User: How can a small helical binder grip a surface where acidic and basic side chains crowd around a few prolines and leucines? The target is a response regulator transcription factor from Microbacterium, possibly just one domain of it.

Target: MGASSPMIAVVIDDDAAERSSVIEVLARAGLAVHSVSPATAVESVRRYSPVVTVLSIDIPDIPDTDGFEIARRIRAESATYLVVLSTRSAQSDVILGYQSGADCYMTKPLRPLELRARVEAMLRRARRS

Starting 87-residue minibinder: SSDEEEEEEARAIIKQAKSYIRRVPRYLRRSRKRKLNPETLRRMIEYLQKYLEYFKSRGRGPELQEQLKALIDRLRRELAAAEAAAQ

Folding the sequences together gives this model.
């Protein structure tokens, strides 16, 4: 990559330790990472046009539906590879995640090796296009 | 190596668990003057259970496992009280 800017990732995760793990995975994959709040998530995706967006929907004092709404709004604005992180593993929650626009639904605890594998696979596919 | 990668992942998950363990008592202290939200309590229990399952399945962190169990038990008592008060 001569002088061109690296591809961008956006991370929305309000847990500092989890966020740090996500950022580390994405940075090691060669992406320029922007960590943003849930309130600015949709605007940030529009601004940065990320190839990958990681969204944690487990916001402690807010109904779970607000997290899926953020996912829907992101998908409405972007073809980003959208990874949703959630503690919820019931089939109905997983289905709702994909219906809300997720390309990948991962249950917590966040497994950095699994995230890396999925992101690297996506990047391989994108480079071939 | 795969052993080195597994160890790095375990350290990351330990950091995640410790961060969340600190959040539970803070939430409970902040909520003492208000009715506790059962939905939030259920989510916290689910969170802690996922970490406990991870450490149990790998035979790691016996002290951390005891901390997780204690918090889960505390949150279950809080959830039962919150559900009773909502009737």
């Amino acid at each position: 990559m001569g002088a061109s800017s690296p591809m961008i990732a956006v991370v929305i995760d309000d847990d500092a330790a989890e966020r740090s793990s996500v950022i580390e995975v994405l940075a090691r994959a060669g992406l320029a990472v922007h960590s943003v709040s849930p309130a600015t998530a949709v605007e940030s995706v529009r601004r940065y046009s990320p190839v990958v967006t990681v969204l944690s929907i487990d916001i402690p004092d807010i109904p779970d539906t607000d997290g899926f709404e953020i996912a829907r709004r992101i998908r409405a604005e972007s073809a980003t590879y959208l990874v949703v992180l959630s503690t919820r593993s019931a089939q109905s929650d997983v289905i709702l995640g994909y219906q809300s626009g997720a390309d990948c639904y991962m249950t917590k605890p966040l497994r950095p090796l699994e995230l890396r594998a999925r992101v690297e696979a996506m990047l391989r596919r994108a480079r071939r296009s | 190596s795969s052993d080195e990668e597994e160890e790095e992942e375990a350290r990351a998950i330990i950091k995640q668990a410790k961060s969340y363990i600190r959040r539970v008592p803070r939430y409970l202290r902040r909520s003492r003057k208000r009715k506790l939200n059962p939905e939030t309590l259920r989510r916290m229990i689910e969170y802690l259970q996922k970490y406990l399952e991870y450490f149990k399945s790998r035979g790691r962190g016996p002290e951390l496992q005891e901390q997780l169990k204690a918090l889960i038990d505390r949150l279950r008592r809080e959830l039962a009280a919150a559900e009773a008060a909502a009737q």

Model: It has to cover nonpolar patches while finding partners for the polar groups it shields from water. The starting model does this with two helices, the first reaching target Asp15, Arg28 and Leu110 to Arg116, the second lying against target Thr87, Lys108 and Pro109. All structures and outcomes here are computed, and none is confirmed by experiment.

User: With that design as the baseline, is the binder change Lys15Phe + Thr40Lys harmful or helpful?

Model: Harmful, the prediction suggests. Binder Lys15 and Thr40 only graze target Ala17 and Pro60, respectively. The variant cannot be placed reliably, and such slight contacts do not explain why.

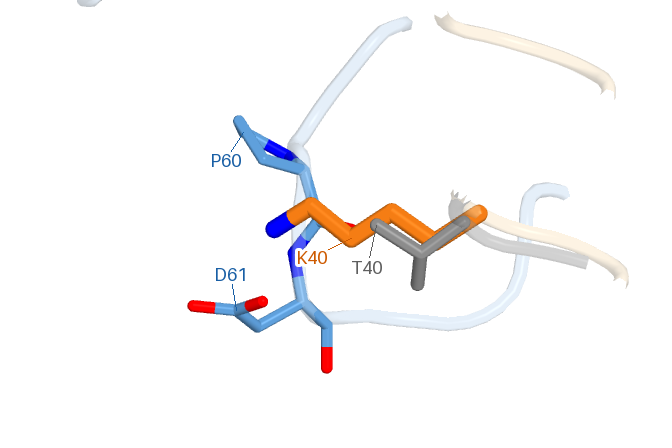
Thr40Lys overlaid on the baseline pose, with the old side chain gray, the new one orange, and target Pro60 and Asp61 blue. Dashes in these pictures mark polar contacts in a single prediction; the text counts only contacts that most of the models share.

User: Does Gln16Ile + Glu46Gly gain or lose predicted affinity?

Model: It loses predicted affinity, and its placement is uncertain. Binder Gln16 rests against target Ala17 and Glu18 and hydrogen-bonds to the Leu110 backbone, which isoleucine's side chain cannot do. Binder Glu46 makes little contact, but glycine could loosen the second helix.

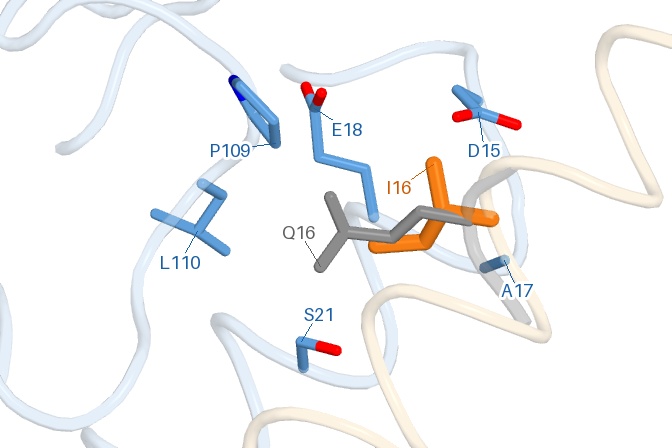
Gln16Ile overlaid on the baseline pose near target Ala17, Glu18 and Leu110.

User: Is binding enhanced by Arg23Lys + Tyr47Gln?

Model: Yes, greatly enhanced in the prediction, and this becomes the baseline. Binder Lys23 forms a salt bridge with target Asp15, which arginine only brushes. Binder Gln47 keeps tyrosine's packing against target Thr87 and Lys108 but leaves Asp58. Elsewhere, binder Gln16 settles against target Leu110. The new bridge may contribute, though neither change is tested alone.

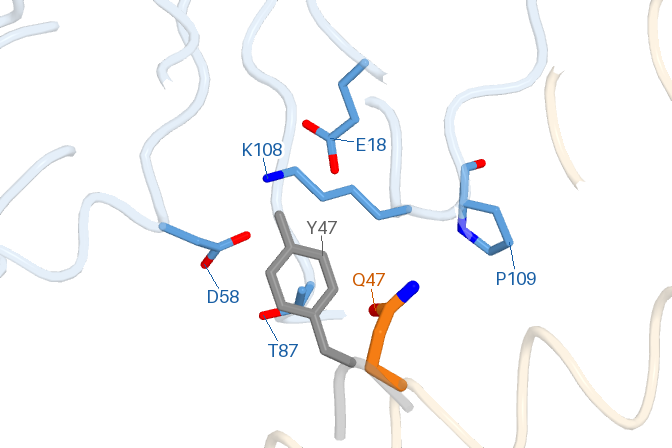
Tyr47Gln beside target Asp58, Thr87 and Lys108.

User: What's the likely effect of Gln47Tyr + Tyr51Ala?

Model: A predicted gain in binding, so both carry forward. The binder's restored Tyr47 lies against target Thr87, Lys108 and Pro109, while Ala51 largely gives up Pro109. Binder Ile13 gains packing against target Pro109 and Arg111. Removing one bulky ring may let its neighbors sit closer.

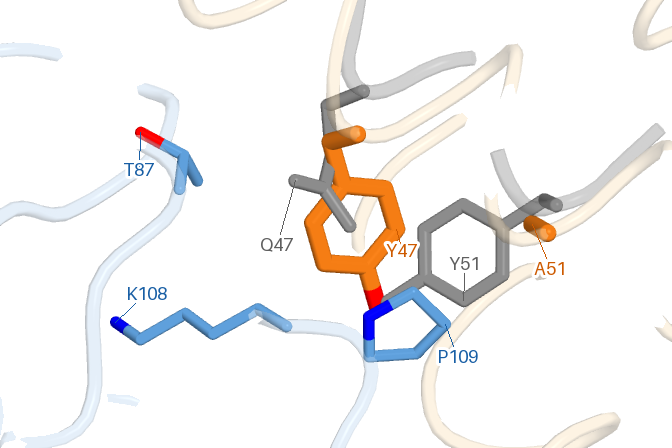
Gln47Tyr + Tyr51Ala beside target Thr87, Lys108 and Pro109.

User: Does Ile13Asn + Lys23Tyr lose modelled affinity?

Model: Yes, modelled affinity falls sharply, with no dependable pose. Asparagine puts a polar group where binder Ile13 meets target Pro109, Arg111 and Pro112, and tyrosine lacks the charge that pairs with target Asp15. Either could be costly.

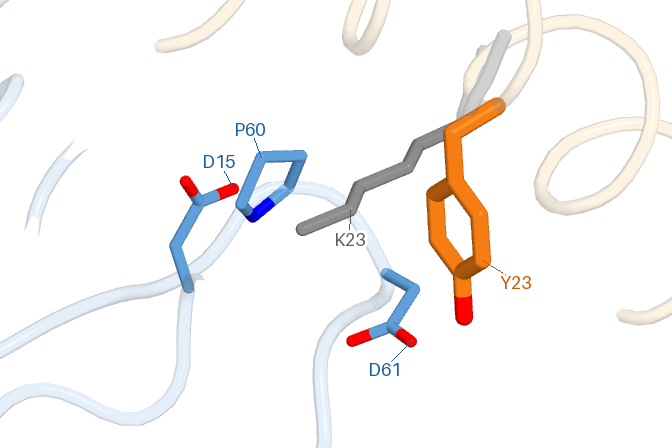
Lys23Tyr overlaid on the baseline pose near target Asp15, Pro60 and Asp61.

User: Which is expected to bind more tightly, Glu5Gln + Glu39Asp or the baseline?

Model: The baseline is. Binder position 5 trades a salt bridge with target Arg116 for packing against Leu113, while binder Asp39 preserves the bridge to target Arg88. The lost charge pair is a plausible cause, despite a new one between binder Arg30 and target Asp61.

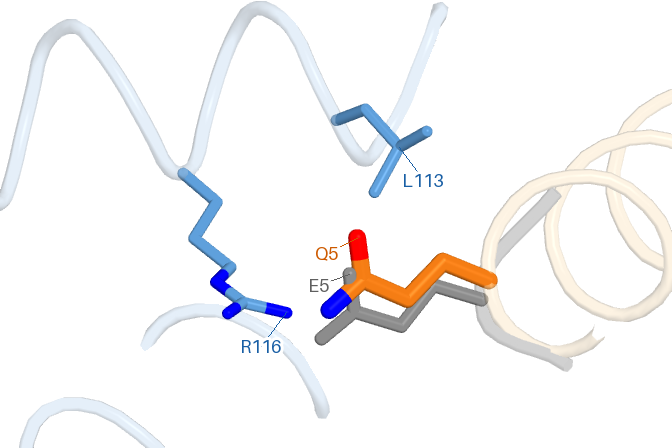
Glu5Gln beside target Leu113 and Arg116.

User: Is Gln16Tyr + Arg30Lys helpful or harmful?

Model: Very harmful, by the prediction, which finds no convincing placement. Binder Arg30 hardly reaches target Asp61, and lysine keeps its charge. Suspicion therefore falls on the tyrosine ring, which may not fit glutamine's place beside target Leu110.

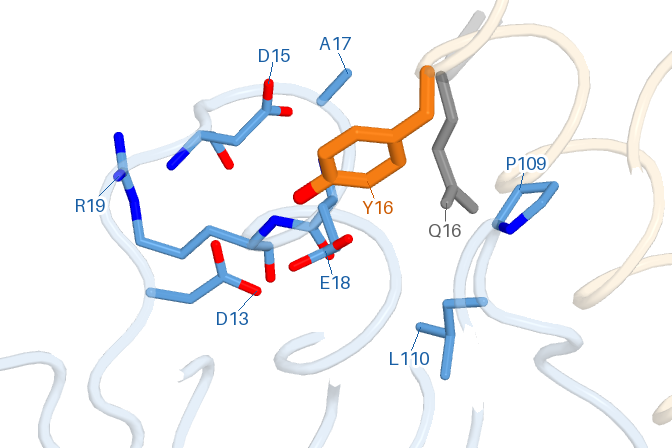
Gln16Tyr overlaid on the baseline pose near target Ala17, Glu18 and Leu110.

User: Explain whether Glu5Ser + Arg43Trp gains or loses computed affinity.

Model: It loses a great deal of computed affinity, and its pose is unresolved. The changes remove two salt bridges, binder Glu5 to target Arg116 and binder Arg43 to target Asp58. Tryptophan may also be too bulky for these polar loops.

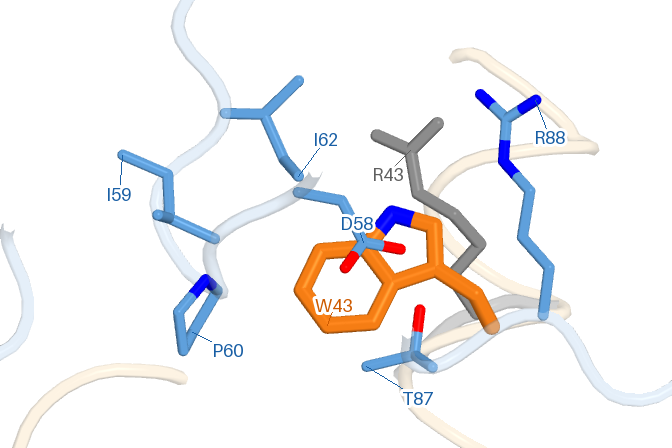
Arg43Trp overlaid on the baseline pose near target Asp58 and Arg88.

User: Does Arg30Tyr + Lys50Glu enhance binding?

Model: No, predicted binding is diminished. Binder position 30 loses its faint contact with target Asp61, and Glu50 only skims target Thr107, where lysine packs. Binder Glu9 also loses its salt bridge to target Arg111, so the disturbance may spread across both helices.

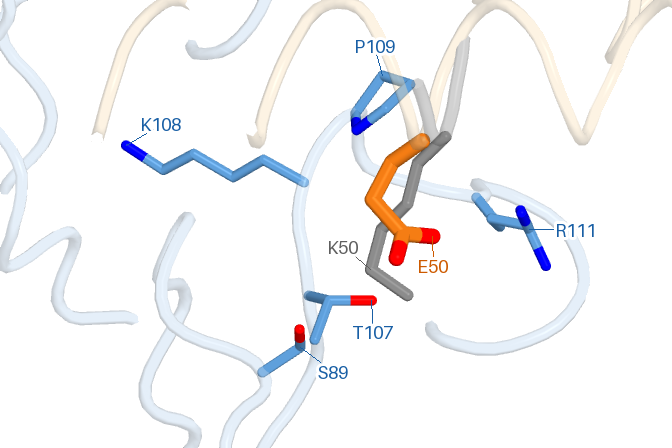
Lys50Glu beside target Thr107, Lys108, Pro109 and Arg111.

User: What effect is likely from Arg43Thr + Tyr47Asn?

Model: A large predicted loss in binding, with no trustworthy pose. Threonine cannot replace the salt bridge to target Asp58, and asparagine is probably too small to cover target Thr87, Lys108 and Pro109 as tyrosine does.

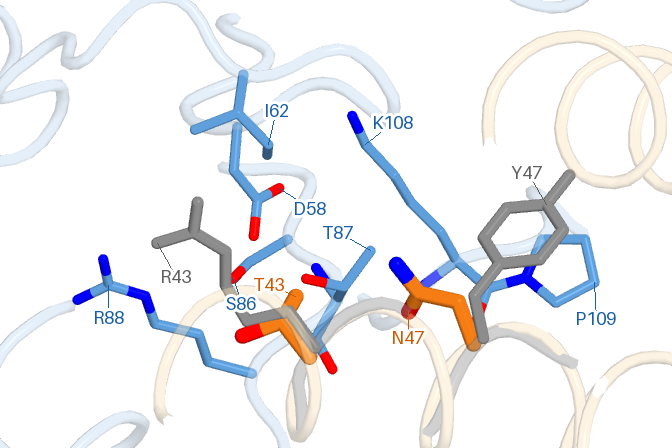
Arg43Thr + Tyr47Asn overlaid on the baseline pose near target Asp58, Thr87, Lys108 and Pro109.

User: Is predicted affinity lost with Glu5Gln + Tyr27Gln?

Model: Yes, predicted affinity drops steeply. Binder Gln5 again touches target Leu113 without bridging to Arg116. The whole binder shifts, making some new contacts but separating its Ile13 from target Arg111 and its Tyr47 from target Lys108. Neither residue at binder position 27 has a steady target contact, so its role is unexplained.

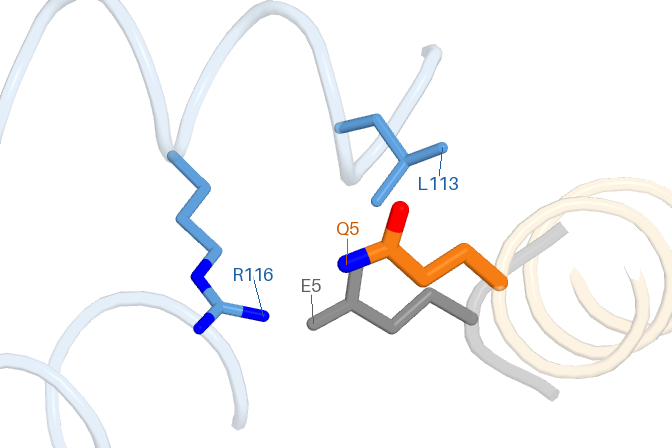
Glu5Gln near target Leu113 and Arg116.

User: Compare Glu9Ser + Arg30Glu with the baseline: which is modelled to bind more tightly?

Model: The baseline, by far, and the variant has no reliable placement. Binder Glu9 lies along target Arg111, Pro112 and Leu113, pairing with the arginine and hydrogen-bonding to the leucine's backbone. Serine lacks that reach and charge. Binder Glu30 might also repel target Asp61.

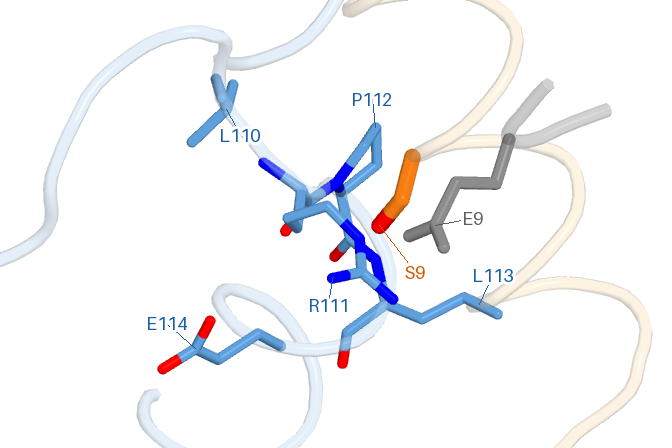
Glu9Ser overlaid on the baseline pose near target Arg111, Pro112 and Leu113.

User: Is Arg43Asp + Lys50Arg harmful or helpful?

Model: Helpful, the prediction suggests, and both join the baseline. Binder position 43 gives up target Asp58 but turns a like-charge encounter with target Arg88 into a salt bridge. Binder Arg50 keeps the packing against target Thr107 and adds hydrogen bonds to the Thr87 and Lys108 backbones, as suits its several donors. Either change, or both, may account for the gain.

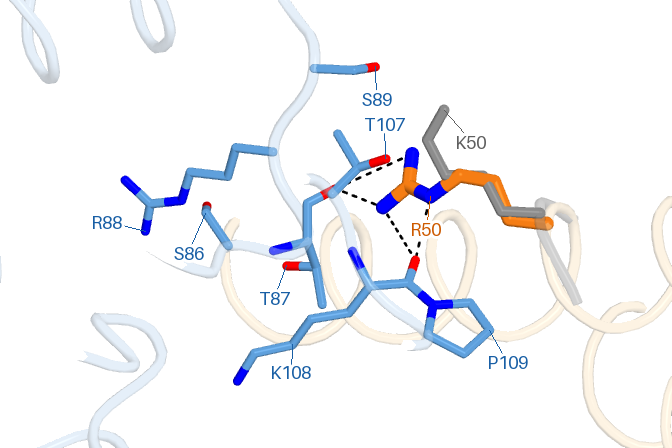
Lys50Arg beside target Thr87, Thr107 and Lys108.

User: Does Arg11Lys + Gln16Met gain or lose expected affinity?

Model: Expected affinity falls greatly, and the pose is uncertain. Binder Arg11 has no lasting target contact, so the likelier cause is that methionine cannot reproduce glutamine's hydrogen bond to target Leu110.

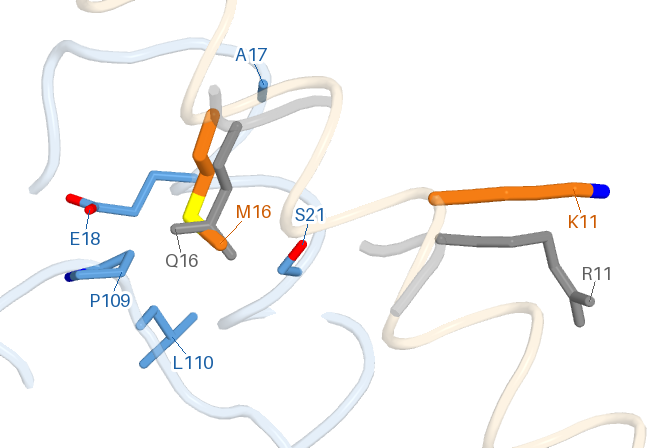
Arg11Lys + Gln16Met with target Ala17, Glu18 and Leu110.

User: Is binding enhanced by Gln16Arg + Arg58Asp?

Model: No, it is predicted to be much diminished, with no settled pose. Replacing binder Arg58 should relieve repulsion from target Arg111, but any benefit may be outweighed by putting a long, charged arginine where glutamine meets target Leu110.

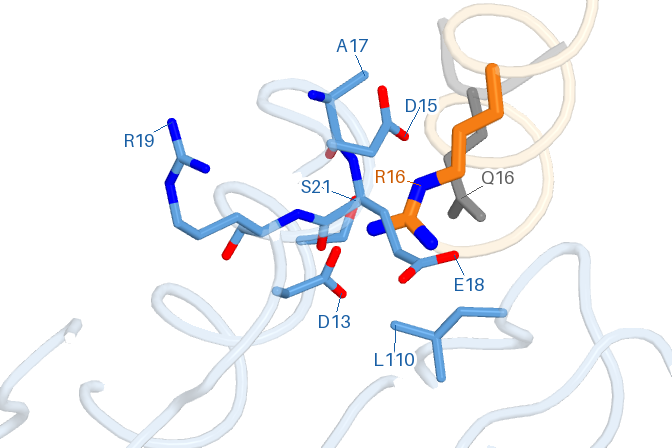
Gln16Arg overlaid on the baseline pose near target Ala17, Glu18 and Leu110.

User: What's the likely effect of Glu5Gln + Lys23Gln?

Model: A large computed loss in binding, and this trial yields no reliable pose. Neutral amides replace the partners of target Arg116 and Asp15, probably weakening two separate anchors of the first helix.

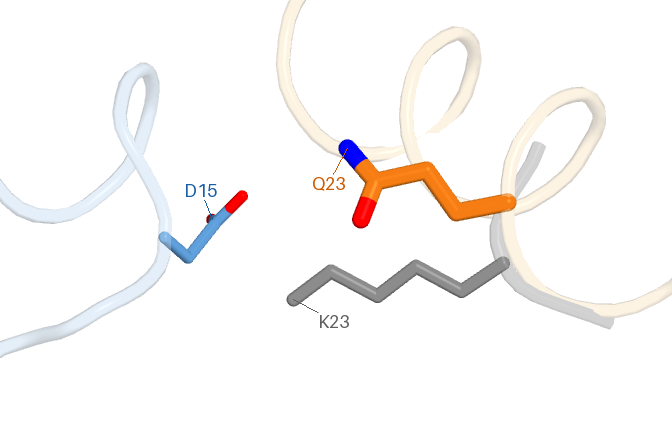
Lys23Gln overlaid on the baseline pose near target Asp15.

User: Does Glu8Gln + Gln16Met lose predicted affinity?

Model: Yes, the predicted loss is large and the placement doubtful. The changes remove binder Glu8's salt bridge to target Arg28 and the amide that bonds to target Leu110. Their shares of the loss cannot be separated.

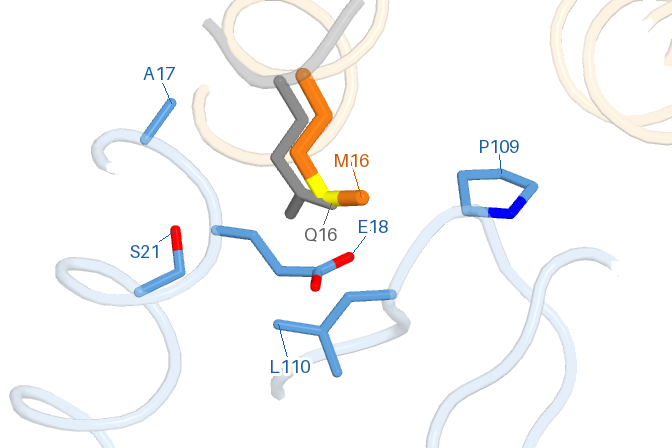
Gln16Met beside target Ala17, Glu18 and Leu110.

User: Which design comes out best overall?

Model: The one carrying Arg23Lys + Arg43Asp + Lys50Arg + Tyr51Ala, which is predicted to bind far better than the start and has a confidently modelled interface.

Final design: SSDEEEEEEARAIIKQAKSYIRKVPRYLRRSRKRKLNPETLRDMIEYLQRALEYFKSRGRGPELQEQLKALIDRLRRELAAAEAAAQ

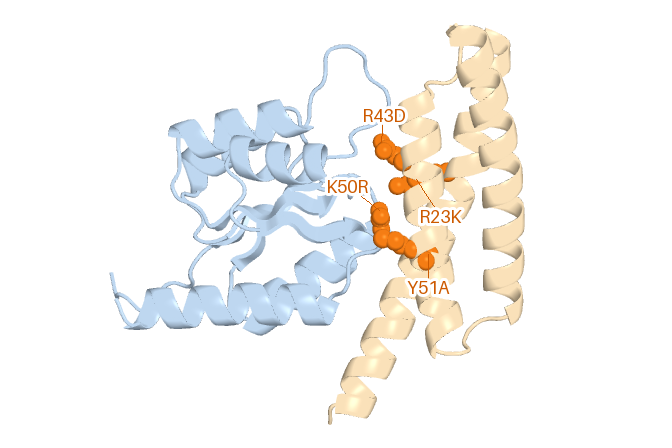
The whole final complex, with the target pale blue, the binder pale orange and side chains that differ from the start as orange spheres.

User: What does this target want from a binder?

Model: The changes all come in pairs, so preferences at single positions are inferences. On the binder's first helix, the predictions favor glutamates at 5, 8 and 9, facing target Arg116, Arg28 and Arg111, and lysine at 23, facing target Asp15. Between them, they favor nonpolar Ile13 against target Pro109 and the Gln16 amide at the target's Leu110 backbone.

On the second helix, they favor acids at 39 and 43 around target Arg88, and arginine at 50 to reach the target backbone. Tyrosine at 47 suits a small residue at 51, although glutamine at 47 also appears in an improved design.

They disfavor neutralizing the first helix's salt bridges, making position 13 polar or placing an acid at 50. Every variant replacing binder Gln16, whether with isoleucine, tyrosine, methionine or arginine, is predicted to fare worse.